Biochemist: The target is the Tepidimonas phage tail assembly chaperone protein (E, or 41 or 14), possibly a single domain of it: MDQQPATMAPQTVRVQLSSPIEINGAKVGYITMREPVWDDIIAARRNRTADEAERDVLLFASLTETPPEVIRRLPLRDVKRLQKAFDELSGEDFLP

The starting nanobody, numbered sequentially, is: QVQLQESGGGLVQAGGSLRLSCAASGTIRILSIMGWYRQAPGKERELVAGIISDVYKEYADSVKGRFTISRDNAKNTVYLQMNSLKPEDTAVYYCAVRPVLALSSRGGSDYWGQGTQVTVSS

Structure prediction before any mutation:
């Protein structure tokens, strides 16, 4: 049930990596982030022993279907690319 | 630019109650966690309770069942109801509005109040 074009955010963003990484034995040059929903935010925060950085890792891992250990090992420049994709997919909204 | 003003702190006997309020002025992003942190002397600042929009609340284990966070969206105000207070709850309590992504905090997107003292006597 996809909506009309002018009011829709993209459903996914392809995040080009600065260098290829290995996921489950395969080398990949990009990872794809899906549009976040509230359940993604909530699930990342349920781990009450994770610090804030680990919560970001868990959120990115879920949104990209990538193991958390792979996210942890990304160069910081690629983590910033994930942050940028997250911001683009979530849009910028403000409370009334 | 968000400004936060805490109120409701004070001195109370063990077993008593206090209600903290945090009024926010300015524009708050919907993907922010609003909440309360506390810092006792010699300890690191720790999360007490946080709320994201109307969809998620979280509490430190030490306050679960005794403290309740709530939010009045019309007033841009977050409340912390603190019941069954213990001397261990003594701390400066800070209101904060922080992005859900910790990486965004490094861009200067964190907003903190000045803090309000809560002192619980035996």
């Amino acid at each position: 049930m996809d909506q009309q074009p002018a009011t829709m955010a993209p459903q996914t963003v392809r995040v080009q990596l600065s260098s290829p990484i290995e996921i489950n034995g395969a080398k990949v040059g990009y990872i794809t982030m899906r549009e976040p929903v509230w359940d993604d935010i909530i699930a990342a925060r349920r781990n009450r022993t994770a610090d804030e950085a680990e919560r970001d890792v868990l959120l990115f891992a879920s949104l990209t279907e990538t193991p958390p250990e792979v996210i942890r090992r990304l160069p910081l420049r690629d983590v910033k690319r994930l942050q940028k994709a997250f911001d683009e997919l979530s849009g910028e909204d403000f409370l009334p | 630019q968000v400004q936060l003003q805490e109120s409701g702190g004070g001195l109370v006997q063990a077993g008593g109650s206090l209600r903290l309020s945090c009024a926010a002025s300015g524009t708050i992003r919907i993907l922010s966690i609003m909440g309360w942190y506390r810092q006792a002397p010699g300890k690191e600042r720790e999360l007490v309770a946080g709320i994201i929009s109307d969809v998620y609340k979280e509490y430190a284990d030490s306050v679960k069942g005794r403290f309740t966070i709530s939010r009045d969206n019309a007033k841009n105000t977050v409340y912390l109801q603190m019941n069954s207070l213990k001397p261990e709850d003594t701390a400066v309590y800070y209101c904060a509005v922080r992005p859900v992504l910790a990486l965004s905090s490094r861009g200067g997107s964190d907003y903190w109040g000045q803090g309000t003292q809560v002192t619980v006597s035996s």

Structural biologist: All structures and binding effects here come from computation rather than measurement.

Biochemist: Classify V100W, in the binder's CDR3, as affinity-enhancing, affinity-reducing or neutral.

Structural biologist: Affinity-reducing, by prediction. Valine rests against the target's I41. Tryptophan also reaches A44, R45, L59 and F86, but binder L103 loses contact with target Q83. The bulky ring may displace the loop, so touching more residues need not help.

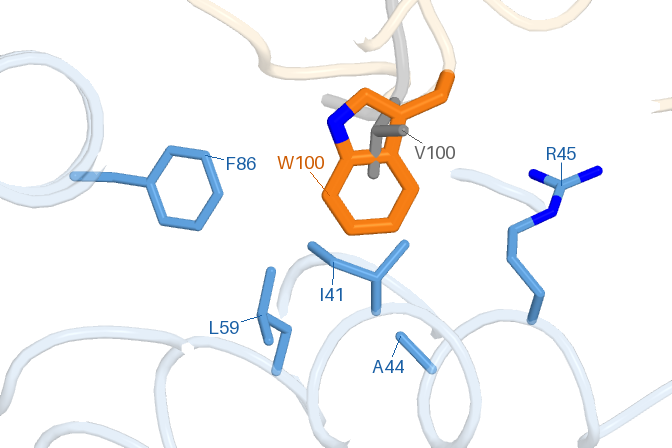
V100W beside target I41, A44, R45, L59 and F86, with the old side chain gray, the new one orange and target residues blue. Each close-up shows one of several predicted models, with close polar atoms joined by dashes; the description keeps to bonds found in a majority of the models.

Biochemist: How does binding shift, if at all, with S104K in CDR3?

Structural biologist: It is predicted to shift upward. Serine hydrogen-bonds to the target's Q83. Lysine lies along Q83 and forms salt bridges with D87 and E92, so its length and positive charge seem to suit this acidic patch. This mutant becomes the parent sequence.

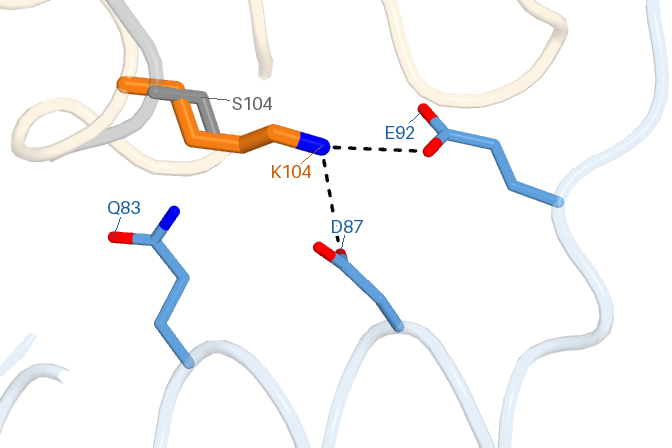
S104K with target Q83, D87 and E92.

Biochemist: Categorise A102W+K104S, both in CDR3.

Structural biologist: About affinity-neutral in the model, so the parent sequence stays. Tryptophan keeps alanine's contact with target E52 and backbone hydrogen bond to D56, and adds A53. Serine gives up lysine's salt bridges, and binder R98 loses its own to E52. Since reverting position 104 should cost something, the ring may be compensating.

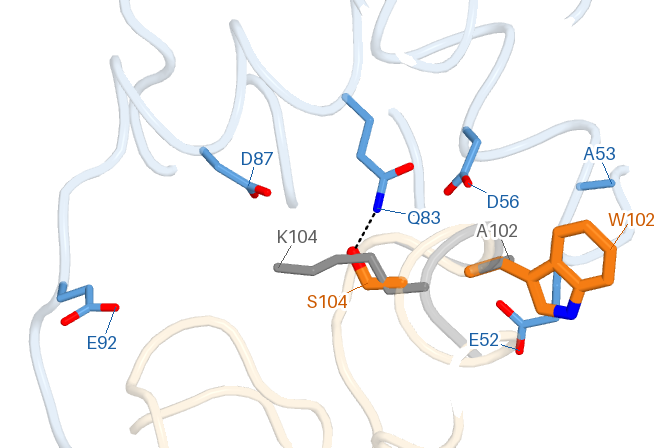
A102W+K104S with target E52, A53, D56, Q83, D87 and E92.

Biochemist: Verdict on V100R?

Structural biologist: Severely detrimental, as computed. The mutant has no reliable docked structure, so I cannot describe new contacts. Valine's place against target I41 probably accommodates neither a charge nor, judging from tryptophan, much bulk.

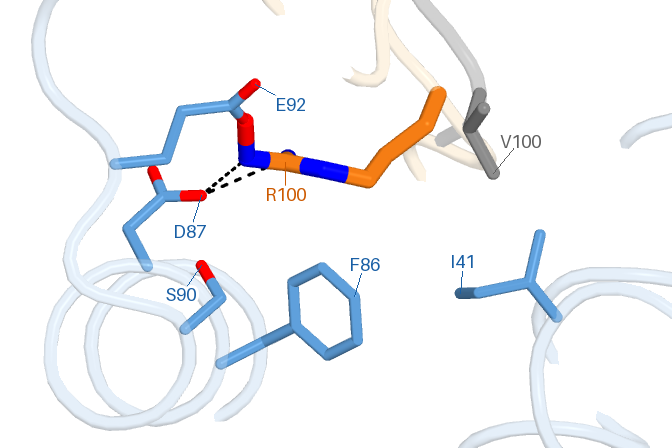
V100R with target I41, F86, D87, S90 and E92.

Biochemist: Is R29K, in CDR1, a help, a hindrance or neither?

Structural biologist: A predicted help, and we carry it forward. Lysine preserves arginine's packing and salt bridge with target E92, while both it and binder I30 gain contact with F94. The slimmer tip may let CDR1 settle closer to the target's C-terminal tail.

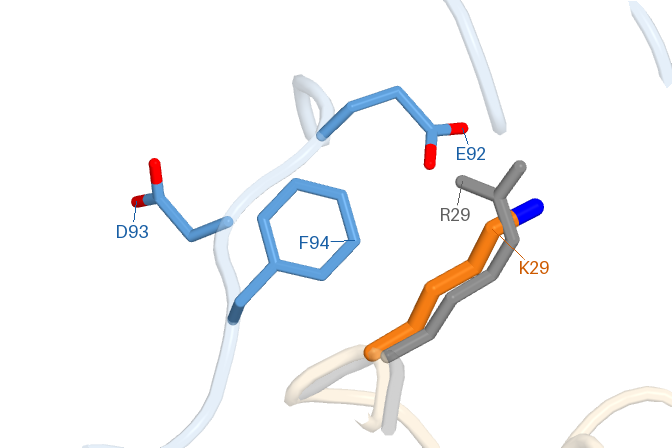
R29K with target E92, D93 and F94.

Biochemist: How would you classify Y56K+L103F, in CDR2 and CDR3?

Structural biologist: Strongly affinity-reducing, by prediction. Tyrosine covers target I42, R45 and R46, whereas lysine keeps only I42 and brings positive charge near the arginines. Phenylalanine retains leucine's backbone bond to D56 and contact with V79, but loses F60. CDR1's grip on the tail also loosens. Either substitution could be responsible.

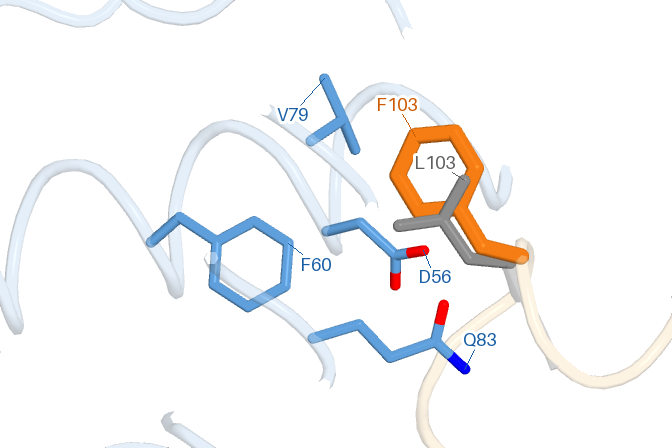
L103F with target D56, F60, V79 and Q83.

Biochemist: Which way does binding move with I28Q+E58D, in CDR1 and CDR2?

Structural biologist: Downward, in the model. Glutamine still touches target L95 but loses isoleucine's backbone hydrogen bond to it, and binder I30 lets go of W38 and D93. The shorter acid at 58 pairs with target R48 instead of R45. Disturbed pairing with the tail is a plausible cause, though the substitutions are not separated.

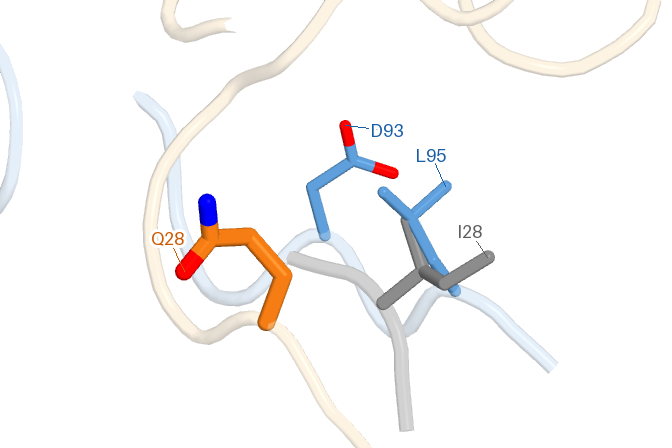
I28Q with target D93 and L95, the old binder superimposed on the new pose.

Biochemist: Categorise Y56I+L101Y, in CDR2 and CDR3.

Structural biologist: Predicted to be sharply affinity-reducing, with no trustworthy binding arrangement. In the parent sequence, Y56 lies over target I42, R45 and R46, and L101 nestles against D56, F60 and F86. Losing the first ring or crowding the second site could each explain it.

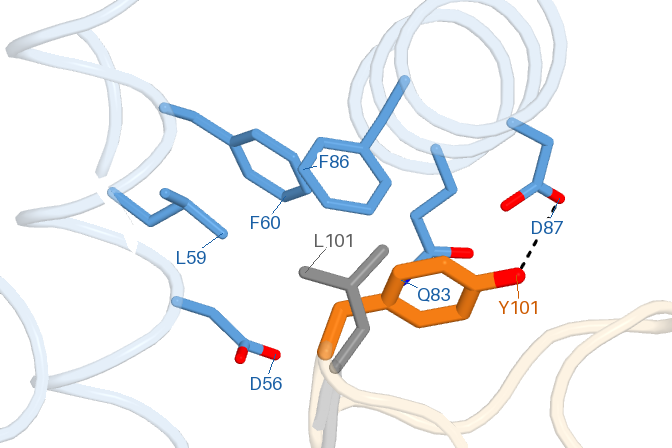
L101Y with target D56, L59, F60, Q83, F86 and D87.

Biochemist: Your verdict on I30R, in CDR1?

Structural biologist: Detrimental, as modelled. Arginine keeps isoleucine's contacts with target W38, D93, F94 and L95, including the backbone bond, and adds a salt bridge to D93. Farther away, binder K104 loses contact with Q83. The contacts hardly explain the result, though placing a charge among greasy residues may be costly.

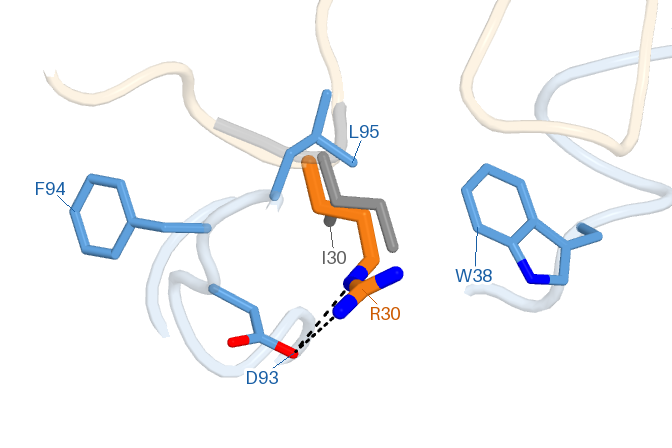
I30R with target W38, D93, F94 and L95.

Biochemist: Does K104L help, hinder or do neither?

Structural biologist: It is expected to hinder. Lysine lies against target Q83 and pairs with D87, while leucine only grazes them. Since serine also does less well, charge and reach seem to matter here.

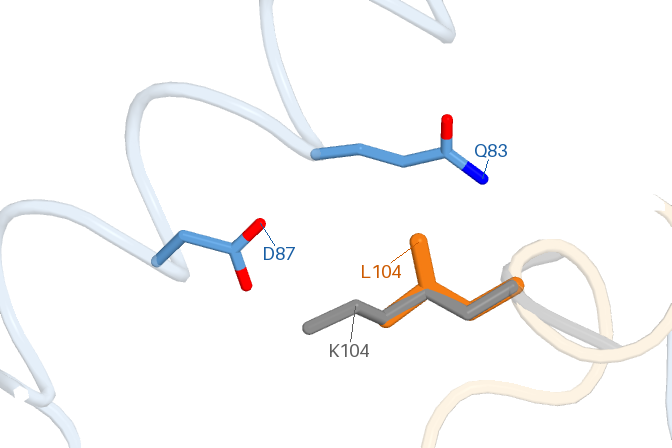
K104L with target Q83 and D87.

Biochemist: Classify L103N, in CDR3.

Structural biologist: Markedly affinity-reducing, by prediction. Asparagine keeps the backbone bond to target D56 and adds one to Q83, but abandons leucine's packing against F60 and V79. Binder K104 also slips off Q83. An extra polar bond apparently cannot replace that hydrophobic fit.

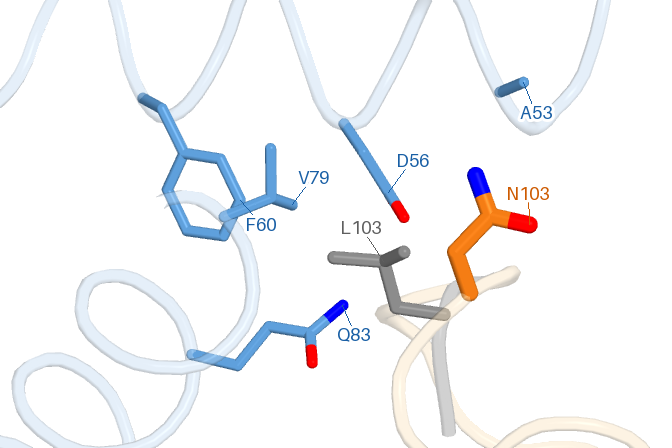
L103N with target A53, D56, F60, V79 and Q83.

Biochemist: Does binding shift with L31Y, in CDR1?

Structural biologist: Far downward, in the prediction. Leucine tucks against target W38 and F86, whereas tyrosine merely brushes W38, S90 and G91. Binder I28 and I30 lose their backbone bonds to L95 and D93, suggesting that the ring does not fit and pries CDR1 off the tail.

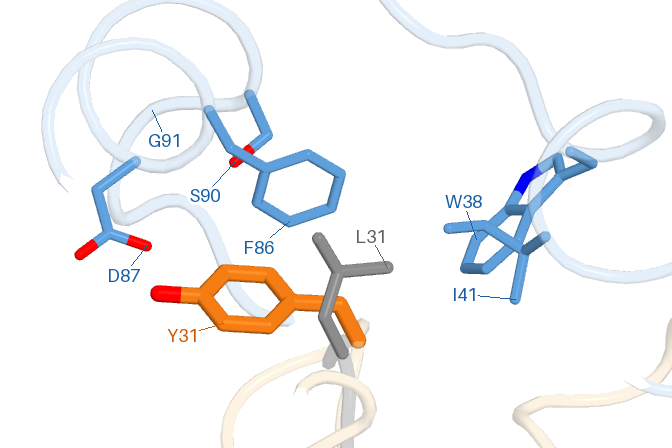
L31Y with target W38, I41, F86, D87, S90 and G91.

Biochemist: Which category fits I52H, in CDR2?

Structural biologist: Affinity-reducing, as computed. Histidine touches target W38 just as isoleucine does, yet binder I28 loses L95 and K29 loses its bridge to E92. The local contact explains little, but a flatter, more polar side chain may shift how the binder sits.

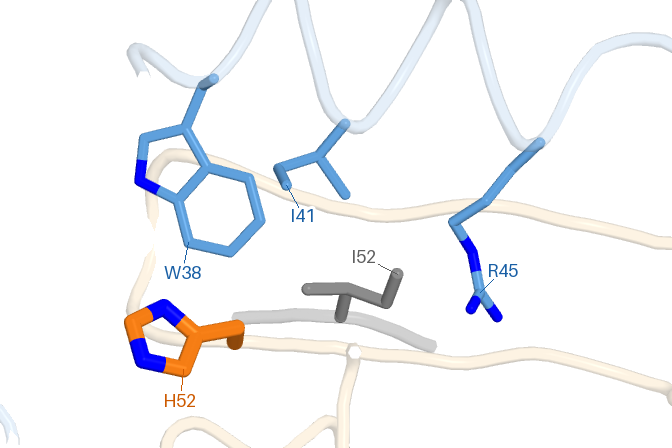
I52H with target W38, I41 and R45.

Biochemist: Verdict on S53A+D110S, in CDR2 and CDR3?

Structural biologist: Predicted beneficial, giving a new parent sequence. Alanine, like serine, sits against target W38, and neither residue at 110 holds a steady contact. Binder E58 even moves near the like-charged target E52, so the contacts do not account for the gain. A methyl may suit W38 better, but neither substitution is tested alone.

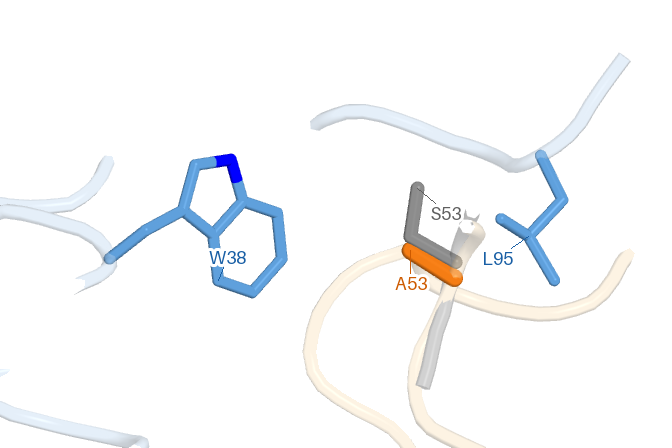
S53A with target W38 and L95.

Biochemist: Is E58Y+Y59N, in CDR2, a help, a hindrance or neither?

Structural biologist: A hindrance, in the model. Tyrosine at 58 trades glutamate's salt bridge with target R45 for packing and a hydrogen bond, and binder Y56 loses R45. Position 59 goes from skimming target R48 to no steady contact. The lost charge pair may matter, though either substitution could contribute.

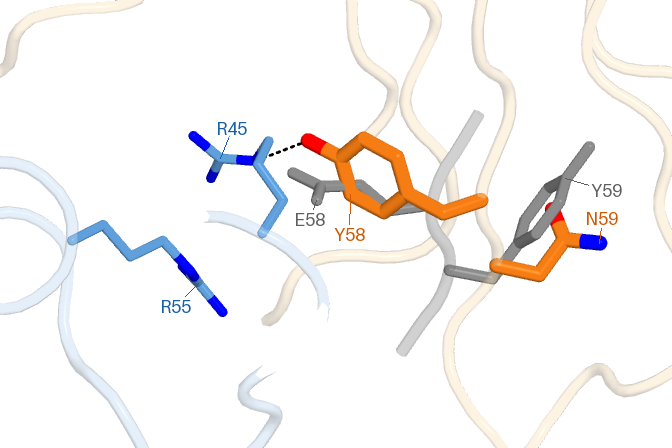
E58Y+Y59N with target R45 and R55.

Biochemist: Classify K57T+A102Y, in CDR2 and CDR3.

Structural biologist: Affinity-enhancing, by prediction, and both are kept. Neither residue at 57 steadily touches the target. Tyrosine preserves alanine's E52 contact and backbone bond to D56, and extends onto target A53, as tryptophan does. Binder I52 gains R45 while L101 loses D56. A ring at 102 plausibly helps, but K57T may share the credit.

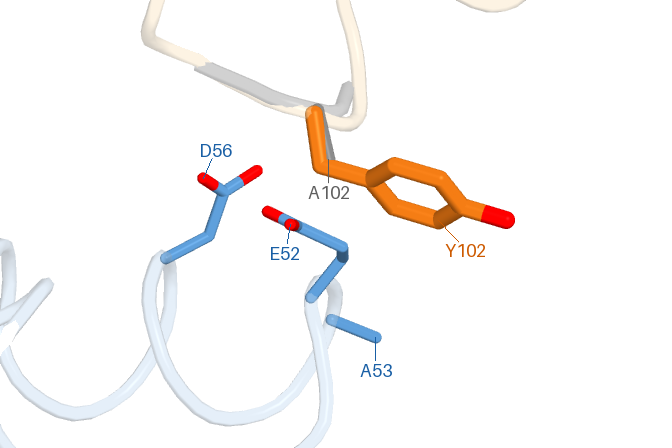
A102Y with target E52, A53 and D56.

Biochemist: Which design is best overall?

Structural biologist: That last mutant, R29K+S53A+K57T+A102Y+S104K+D110S, has a confidently modelled interface and is predicted to bind far better than the start. Its sequence is: QVQLQESGGGLVQAGGSLRLSCAASGTIKILSIMGWYRQAPGKERELVAGIIADVYTEYADSVKGRFTISRDNAKNTVYLQMNSLKPEDTAVYYCAVRPVLYLKSRGGSSYWGQGTQVTVSS

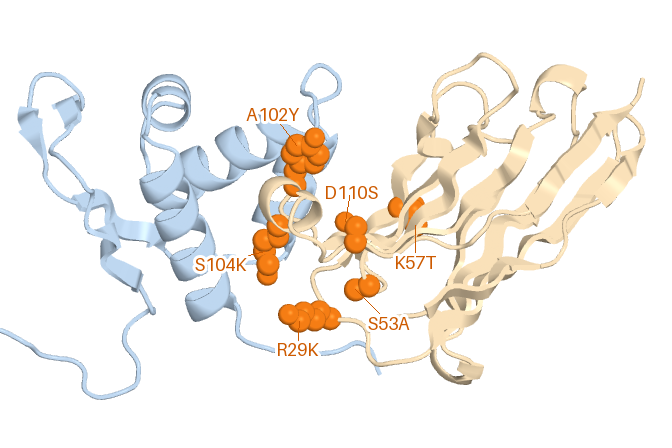
The final complex, with the target pale blue, the binder pale orange and side chains that differ from the start as orange spheres.

Biochemist: What does this target want from a binder?

Structural biologist: The predictions favor moderately sized aliphatic side chains at binder positions 30, 31, 52, 100, 101 and 103, around target W38, I41, F60 and F86. They also favor CDR1 backbone bonds from I28 and I30 to the target's L95 and D93.

Around that core, they favor lysines at binder 29 and 104, facing target E92 and D87. With less certainty, because these positions change only in pairs, they favor tyrosine at 56 and glutamate at 58 by target R45, alanine at 53 against W38, and an aromatic ring at 102 over E52 and A53.

They disfavor bulky rings at binder 31 and 100, charged or polar replacements in the hydrophobic core, and changes that loosen CDR1 from the target's tail, even when new contacts appear.